The target is the ribonuclease P protein component from Cytophagales.

Target sequence: MRSKGQNLFPKTEKISNKKVIKKLFDDGNRIKSSFFDIRIISGLEGEINQVLITASKNKIKSAVKRNLIKRRIRESYRINKHLIKKKGLKIGIIYSETKIMNFQEINKSLEYIIRKINSND

Starting minibinder sequence: DEEEEEEWLGLDLEEFLDRLDEIKSNFKEAAKEGDEEKAYKRYRIFLSFEMFNEDEKRLKYLARVGKKVDKILYGEDDDELDDFLDEFLN

Folding the sequences together gives this model.
Amino acid sequence: MRSKGQNLFPKTEKISNKKVIKKLFDDGNRIKSSFFDIRIISGLEGEINQVLITASKNKIKSAVKRNLIKRRIRESYRINKHLIKKKGLKIGIIYSETKIMNFQEINKSLEYIIRKINSND
Amino acid sequence: DEEEEEEWLGLDLEEFLDRLDEIKSNFKEAAKEGDEEKAYKRYRIFLSFEMFNEDEKRLKYLARVGKKVDKILYGEDDDELDDFLDEFLN
Repeated sequence: MRSKGQNLFPKTEKISNKKVIKKLFDDGNRIKSSFFDIRIISGLEGEINQVLITASKNKIKSAVKRNLIKRRIRESYRINKHLIKKKGLKIGIIYSETKIMNFQEINKSLEYIIRKINSND
Repeated sequence: DEEEEEEWLGLDLEEFLDRLDEIKSNFKEAAKEGDEEKAYKRYRIFLSFEMFNEDEKRLKYLARVGKKVDKILYGEDDDELDDFLDEFLN
């Protein structure tokens, strides 16, 4: 369907509401992997999935490096989000490693996380 | 896309910087025109550079361009959101 659009990542898929962010950390189901701390809450029926992508300041002090890793995670999410079977999710993706992982490692870890998301019923 | 990945990894530094500057300029032009789809396609070309480069020097140049293009595309102020999120990531 969107082969021409190539799975865009529009602003509407980004979480910016502070109440949603607080609920994500307070109430979110947790999935942890080698590089990521993941928080998930269900939203309203019919909503699109939305993500928060962030990197820990106490693990990576350089804003430049944090932004680089966030762009890599964002691109991995964009490529893989079609594999998420559920709708209406609010997903917090928190990079919690000190080393800047390459794209292949990030992508492999996000694929694993998506399989866990799909199997959590 | 796949062809672009292979081409870019083989560039020397001067060729890399020329290509990076070209991608940045093309992105800014598309964004100024208000063509979101074209701007995003140009942004993806930049991302292909950043996804597969591991050279520290090149990554510094890529990060500088990335900050500029992210601000144009998304209008984000990463510092403000990072400060807010830091309260939860302690």

Every structure and binding effect described here is computed, and none has been measured.

## Leucine at position 86

The first variant puts leucine in place of the binder's Asp86, which rests against the target's Lys57 from helix 5. Does it bind more tightly or more loosely than the template, our best design so far?

Prediction: Neither; it binds about as well.

Leucine leans on the same lysine, which suggests that this contact does not need a negative charge. The starting design remains the template.

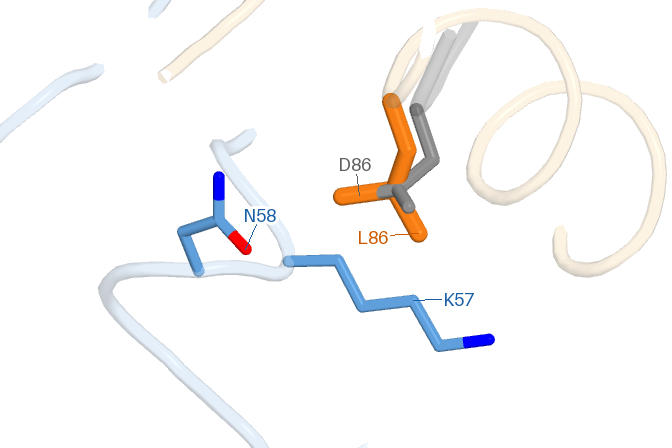
Leucine in place of Asp86 near Lys57 and Asn58, with the old side chain gray, the new one orange and the target's residues blue. Each close-up shows one of several predicted models, with close polar atoms joined by dashes; some don't hold up in repeat predictions, and the text doesn't count them.

## Histidine at position 89

The binder's Leu89, also in helix 5, sits against the target's Phe25, Ser56 and Ile94. How does histidine in its place change engagement with the target?

Prediction: Engagement stays about the same.

Histidine keeps Ser56 and Ile94 but lets go of Phe25. This edge of the hydrophobic patch seems to tolerate a more polar ring. The template keeps leucine.

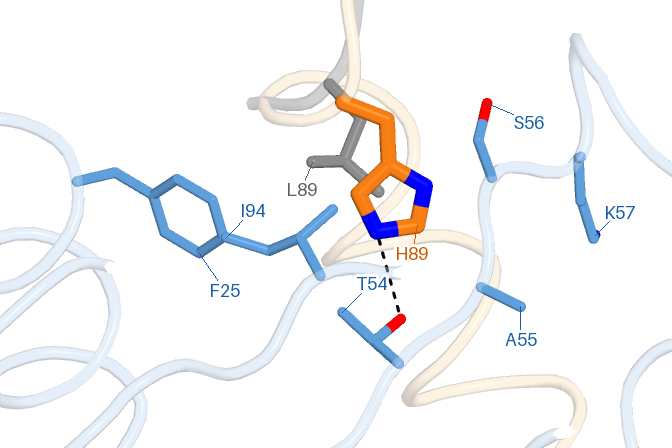
Histidine in place of Leu89, with target residues including Phe25, Ser56 and Ile94.

## Glutamine at position 67

Lys67, in the binder's helix 4, only grazes the target's Arg71. With glutamine in its place, does the variant bind less or more avidly?

Prediction: About equally avidly.

Glutamine brushes the target's Asn67 and Arg71, and the binder's Leu81 picks up the target's Ile21. The lysine's charge probably matters little at such a glancing contact, and the swap is set aside.

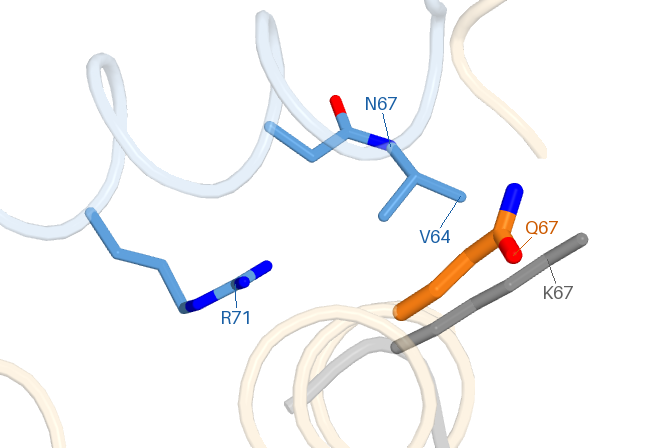
Glutamine in place of Lys67, near the target's Val64, Asn67 and Arg71.

## Phenylalanine at position 73

The binder's Leu73, further along helix 4, just reaches the target's Lys11. Does phenylalanine in its place make any difference to binding?

Prediction: Yes, the variant binds more weakly.

The ring makes only faint contact with the target's Leu8. That does little to explain the loss, though a bulkier side chain may fit poorly here. Leucine stays.

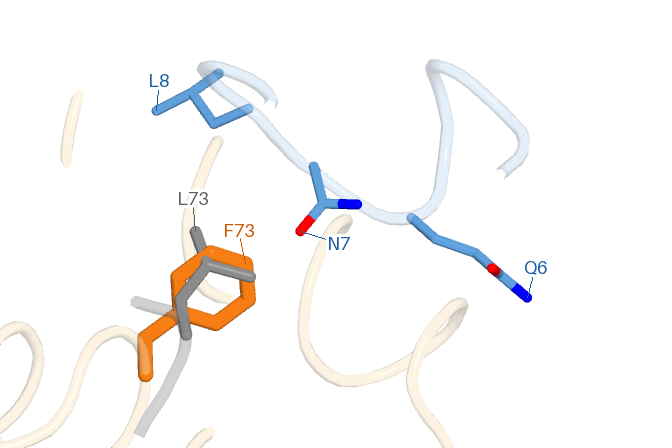
Phenylalanine in place of Leu73, near the target's Gln6, Asn7 and Leu8.

## Serine at position 44

Arg44, in the binder's helix 3, lies against the target's Arg78, bringing like charges together. Is binding tighter or looser with serine in its place?

Prediction: Neither; it is about as tight.

Serine has no lasting contact with the target. Relief from repulsion may be offset by lost packing, and the template keeps arginine.

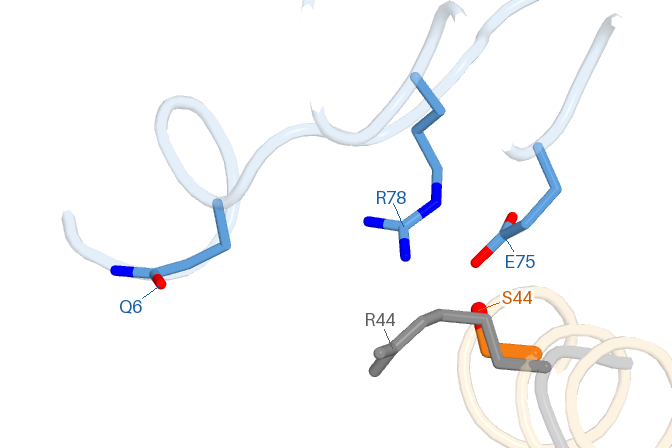
Serine in place of Arg44, with the target's Gln6, Glu75 and Arg78.

## Lysine at position 40

The binder's Tyr40, also in helix 3, nestles against the target's Leu8 and Arg78. What does lysine in its place do to engagement?

Prediction: It leaves engagement essentially unchanged.

Lysine keeps Leu8 and trades Arg78 for Gly5. Other contacts shuffle: for example, the binder's Asp78 gains a salt bridge to the target's Lys14, while the binder's Tyr43 loses its hydrogen bond to the target's Arg74. Gains and losses may balance, and the swap is not kept.

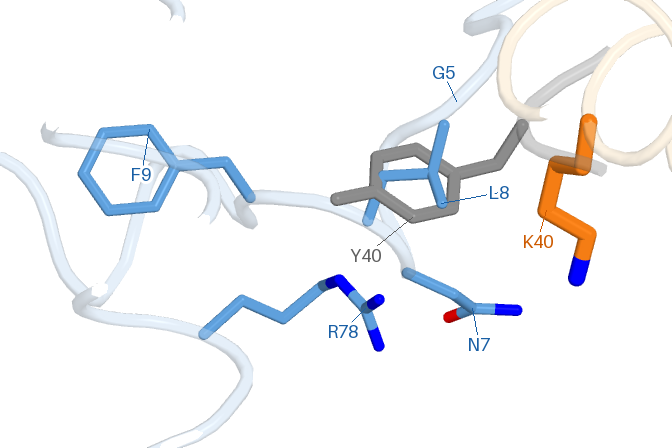
Lysine in place of Tyr40, with target residues including Gly5, Leu8 and Arg78.

## Glycine at position 63

Ala63, in the binder's helix 4, skims the target's Val64 and Arg71. Does glycine in its place make binding less or more avid?

Prediction: It is about equally avid.

Glycine skims the same residues, so the alanine's methyl group appears to contribute little. The template is unchanged.

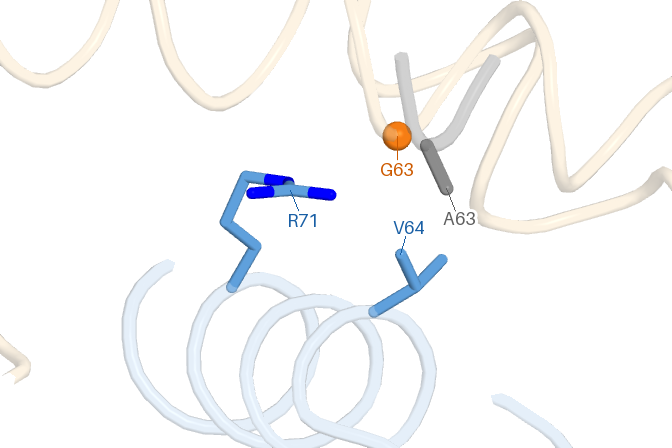
Glycine in place of Ala63, beside the target's Val64 and Arg71.

## Arginine at position 74

From helix 4, the binder's Tyr74 hydrogen-bonds to the backbone of the target's Phe9 and lies against its Lys11, Lys14 and Arg74. Does a variant with arginine in place of this tyrosine bind any differently?

Prediction: Yes, far more weakly.

Arginine keeps the backbone hydrogen bond and touches Phe9, but gives up the ring's packing and brings a positive charge close to the target's Arg74. The binder's Tyr43 loses its hydrogen bond to that same residue, although Tyr40 gains one to the target's Arg78. A neutral ring likely suits this basic pocket much better than another cation does, and tyrosine stays.

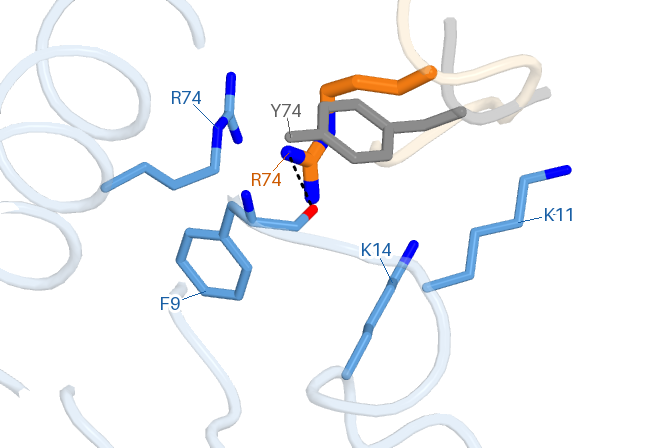
Arginine in place of Tyr74, among the target's Phe9, Lys11, Lys14 and Arg74.

## Isoleucine at position 39

Ala39, in the binder's helix 3, has no consistent contact with the target. With isoleucine in its place, does the variant bind more tightly or more loosely?

Prediction: More tightly than the template.

Isoleucine makes no consistent contact either, but the interface shifts. The binder's Glu36, Tyr43 and Arg44 settle against the target's Leu8, Arg71 and Glu75, respectively. Meanwhile, Tyr43 loses its hydrogen bond to the target's Arg74, and the binder's Glu50 loses packing on the target's Arg71 and a backbone hydrogen bond to Arg72.

The benefit looks indirect, perhaps because the larger side chain adjusts how helix 3 sits within the binder. This variant becomes the template.

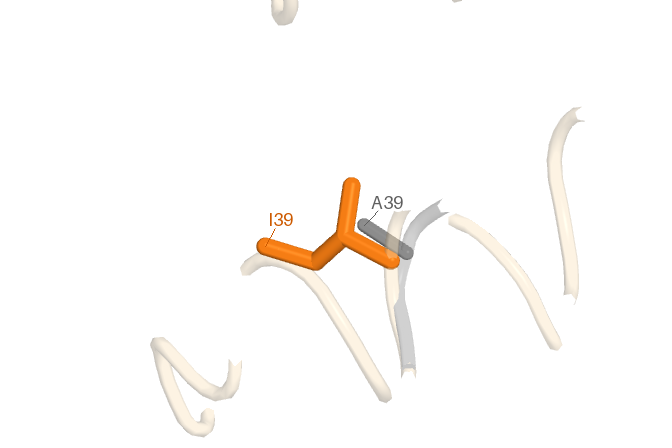
Isoleucine in place of Ala39, with the old binder laid onto the new pose and no target residue close enough to draw.

## Leucine at position 88

The binder's Phe88, in helix 5, rests on the target's Lys22 and Phe25. How does leucine in its place affect engagement?

Prediction: Engagement is about the same.

Leucine loses Lys22 but holds on to Phe25, so a smaller hydrophobic side chain seems sufficient. With no clear gain, the template keeps phenylalanine.

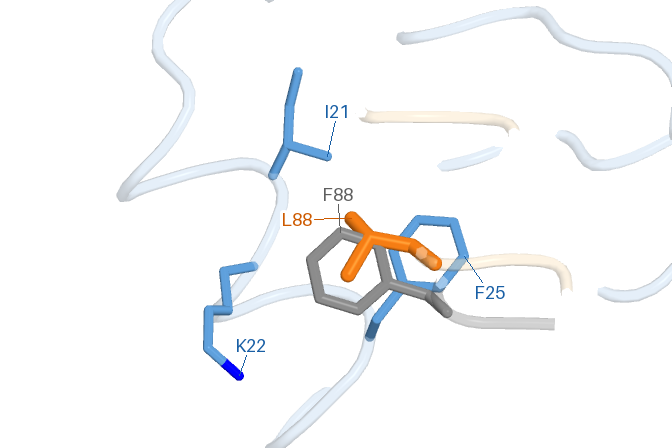
Leucine in place of Phe88, near the target's Ile21, Lys22 and Phe25.

## Proline at position 67

The binder's Lys67 still makes only a glancing contact with the target's Arg71. Does proline in its place give less or more avid binding?

Prediction: Far less avid binding.

The variant has no reliably modelled position on the target, so its contacts cannot be read. Since glutamine is tolerated here, losing lysine is unlikely to be the problem. Proline cannot donate a backbone hydrogen bond and probably disrupts helix 4. The swap is dropped.

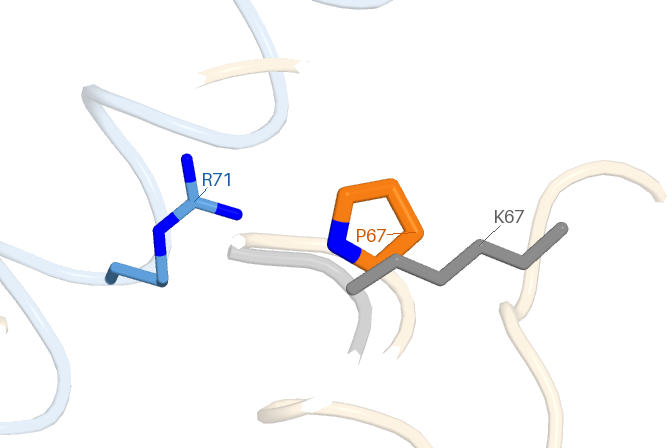
Proline in place of Lys67, with the target's Arg71.

## Phenylalanine at position 79

Asp79, in the binder's helix 5, makes no sustained contact with the target. Does phenylalanine in its place alter binding?

Prediction: Yes, binding is weaker.

The ring merely grazes the target's Asn67, so direct contacts offer little explanation. The aspartate may help stabilize the start of its helix, or add a general attraction to this positively charged target. It stays in the template.

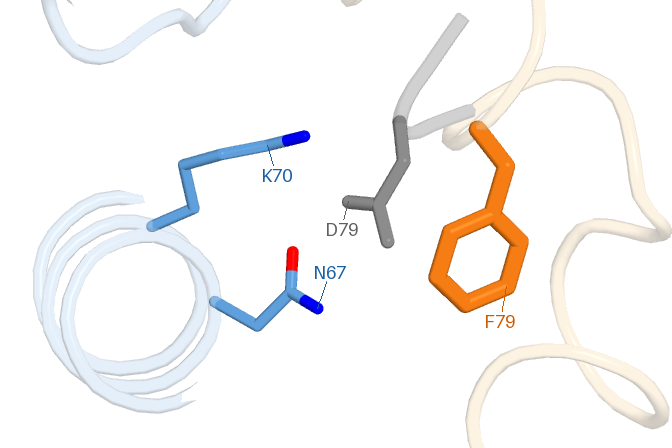
Phenylalanine in place of Asp79, near the target's Asn67 and Lys70.

## Glycine at position 70

The binder's Asp70, in helix 4, lies against the target's Arg71 and forms salt bridges with Arg71 and Arg74. Is binding tighter or looser with glycine in its place?

Prediction: Much looser.

Glycine loses those contacts, and the binder's Arg44 and Phe46 also come away from the target's Phe103 and Arg71, respectively. Glycine can loosen a helix, but it is tolerated at position 63, which points to the missing salt bridges as the likelier cause. Aspartate stays.

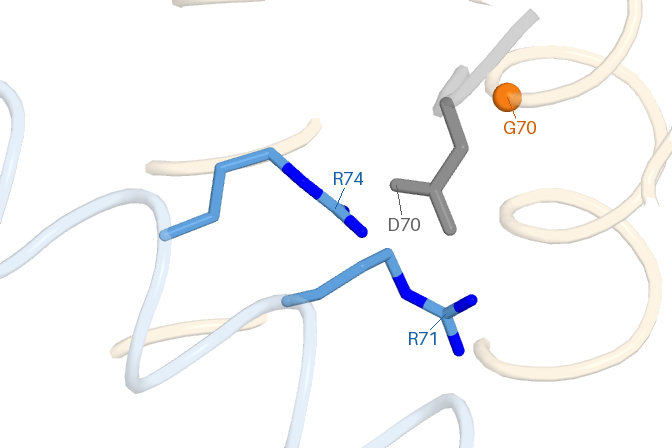
Glycine in place of Asp70, facing the target's Arg71 and Arg74.

## Glutamate at position 51

In the current template, the binder's Met51 sits against the target's Arg72 and Asn102 from helix 3. How does glutamate in its place change engagement?

Prediction: It strengthens engagement.

Glutamate preserves that packing, adds a salt bridge to Arg72 and hydrogen-bonds to the backbone of the target's Phe103. It likely succeeds by offering similar reach with a charged tip that suits these polar neighbors. This variant, which also carries Ile39, becomes the template.

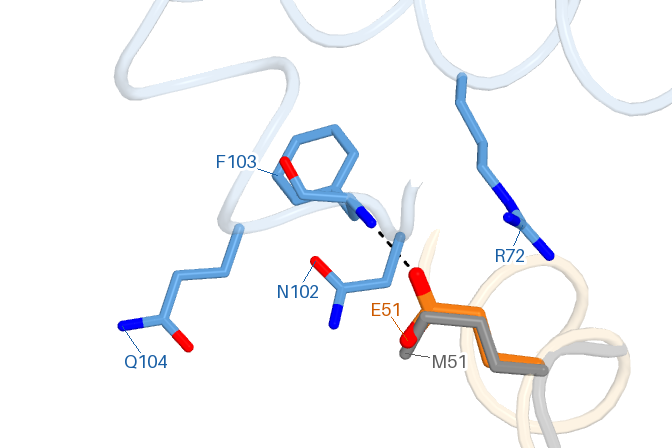
Glutamate in place of Met51, with the target's Arg72, Asn102, Phe103 and Gln104.

## Serine at position 86

The binder's Asp86 still leans on the target's Lys57. With serine in its place, does the variant bind less or more avidly?

Prediction: About equally avidly.

Serine no longer holds the lysine, and the binder's Tyr43 slips off the target's Arg71. Together with the leucine result, this suggests that position 86 contributes little. The template keeps aspartate.

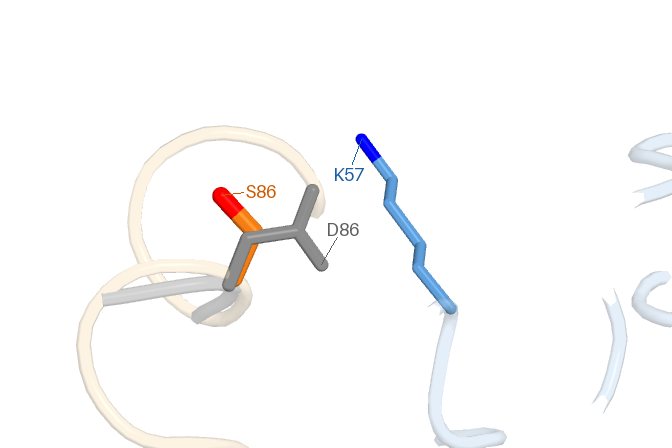
Serine in place of Asp86, near the target's Lys57.

## Glutamate at position 83

Nearby in helix 5, the binder's Asp83 forms a salt bridge with the target's Lys57. Does glutamate in its place make the variant bind any differently?

Prediction: No, essentially no differently.

The longer side chain keeps the charge but finds no stable partner on the target. This salt bridge therefore seems dispensable, though the swap gains nothing and is not kept.

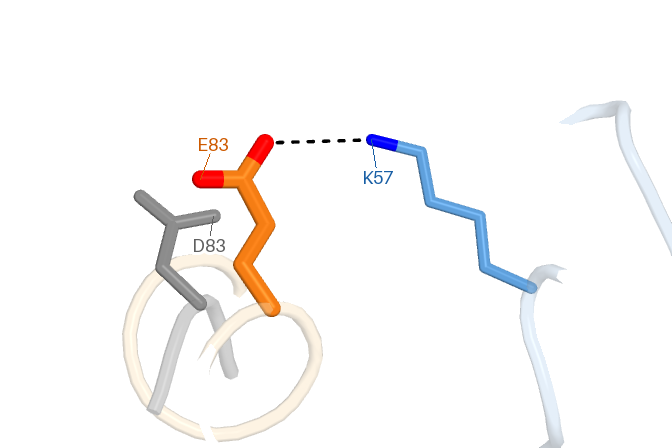
Glutamate in place of Asp83, near the target's Lys57.

## Glycine at position 63, revisited

In the template carrying Ile39 and Glu51, the binder's Ala63 now rests against the target's Val64. Does glycine in its place tighten or loosen binding?

Prediction: Neither; the variant binds about as well.

Glycine only brushes Val64. Even with closer packing, the methyl group appears to matter little, and alanine stays.

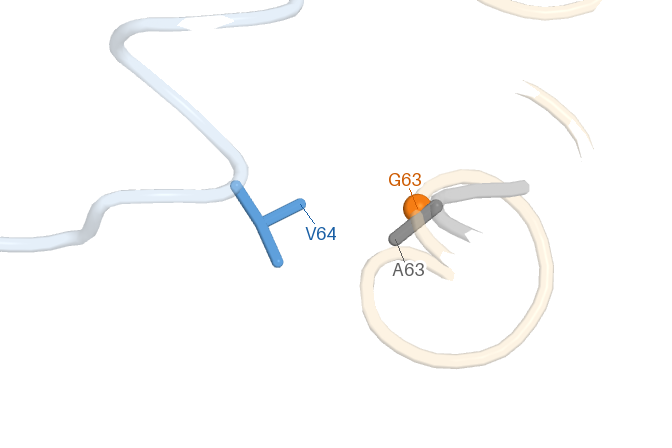
Glycine in place of Ala63, beside the target's Val64.

## What this target wants

The best design carries isoleucine in place of Ala39 and glutamate in place of Met51. It is predicted to bind far better than the starting design, with a confidently modelled interface.

Final sequence: DEEEEEEWLGLDLEEFLDRLDEIKSNFKEAAKEGDEEKIYKRYRIFLSFEEFNEDEKRLKYLARVGKKVDKILYGEDDDELDDFLDEFLN

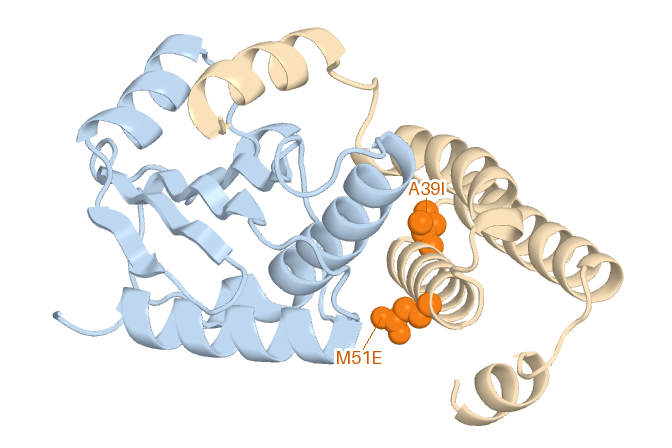
The final complex, with the target pale blue, the binder pale orange and the changed side chains, Ile39 and Glu51, as orange spheres.

The predictions favor acidic side chains facing the target's arginine-rich helix. In the final model, the binder's Asp70 pairs with the target's Arg71, while its Glu51 pairs with Arg72 and reaches the backbone of Phe103. The binder's Glu50 and Glu54 join this network, though neither is tested by a swap. At binder position 74, the predictions favor a neutral aromatic such as tyrosine against the target's Phe9 and Arg74. Away from the contact surface, they prefer isoleucine to alanine at position 39.

Helix 5 supplies a hydrophobic face, with Leu81, Phe84, Leu85, Phe88 and Leu89 covering the patch around the target's Ile21 and Phe25. Only the last two are tested, and they accept leucine and histidine, respectively. Binder positions 40, 44, 63, 83 and 86 also tolerate the swaps tried.

The predictions argue against a positive charge at binder position 74, removing the acidic side chain at 70, proline within helix 4 at 67, and phenylalanine at 73 or 79, where the ring finds almost nothing on the target to hold.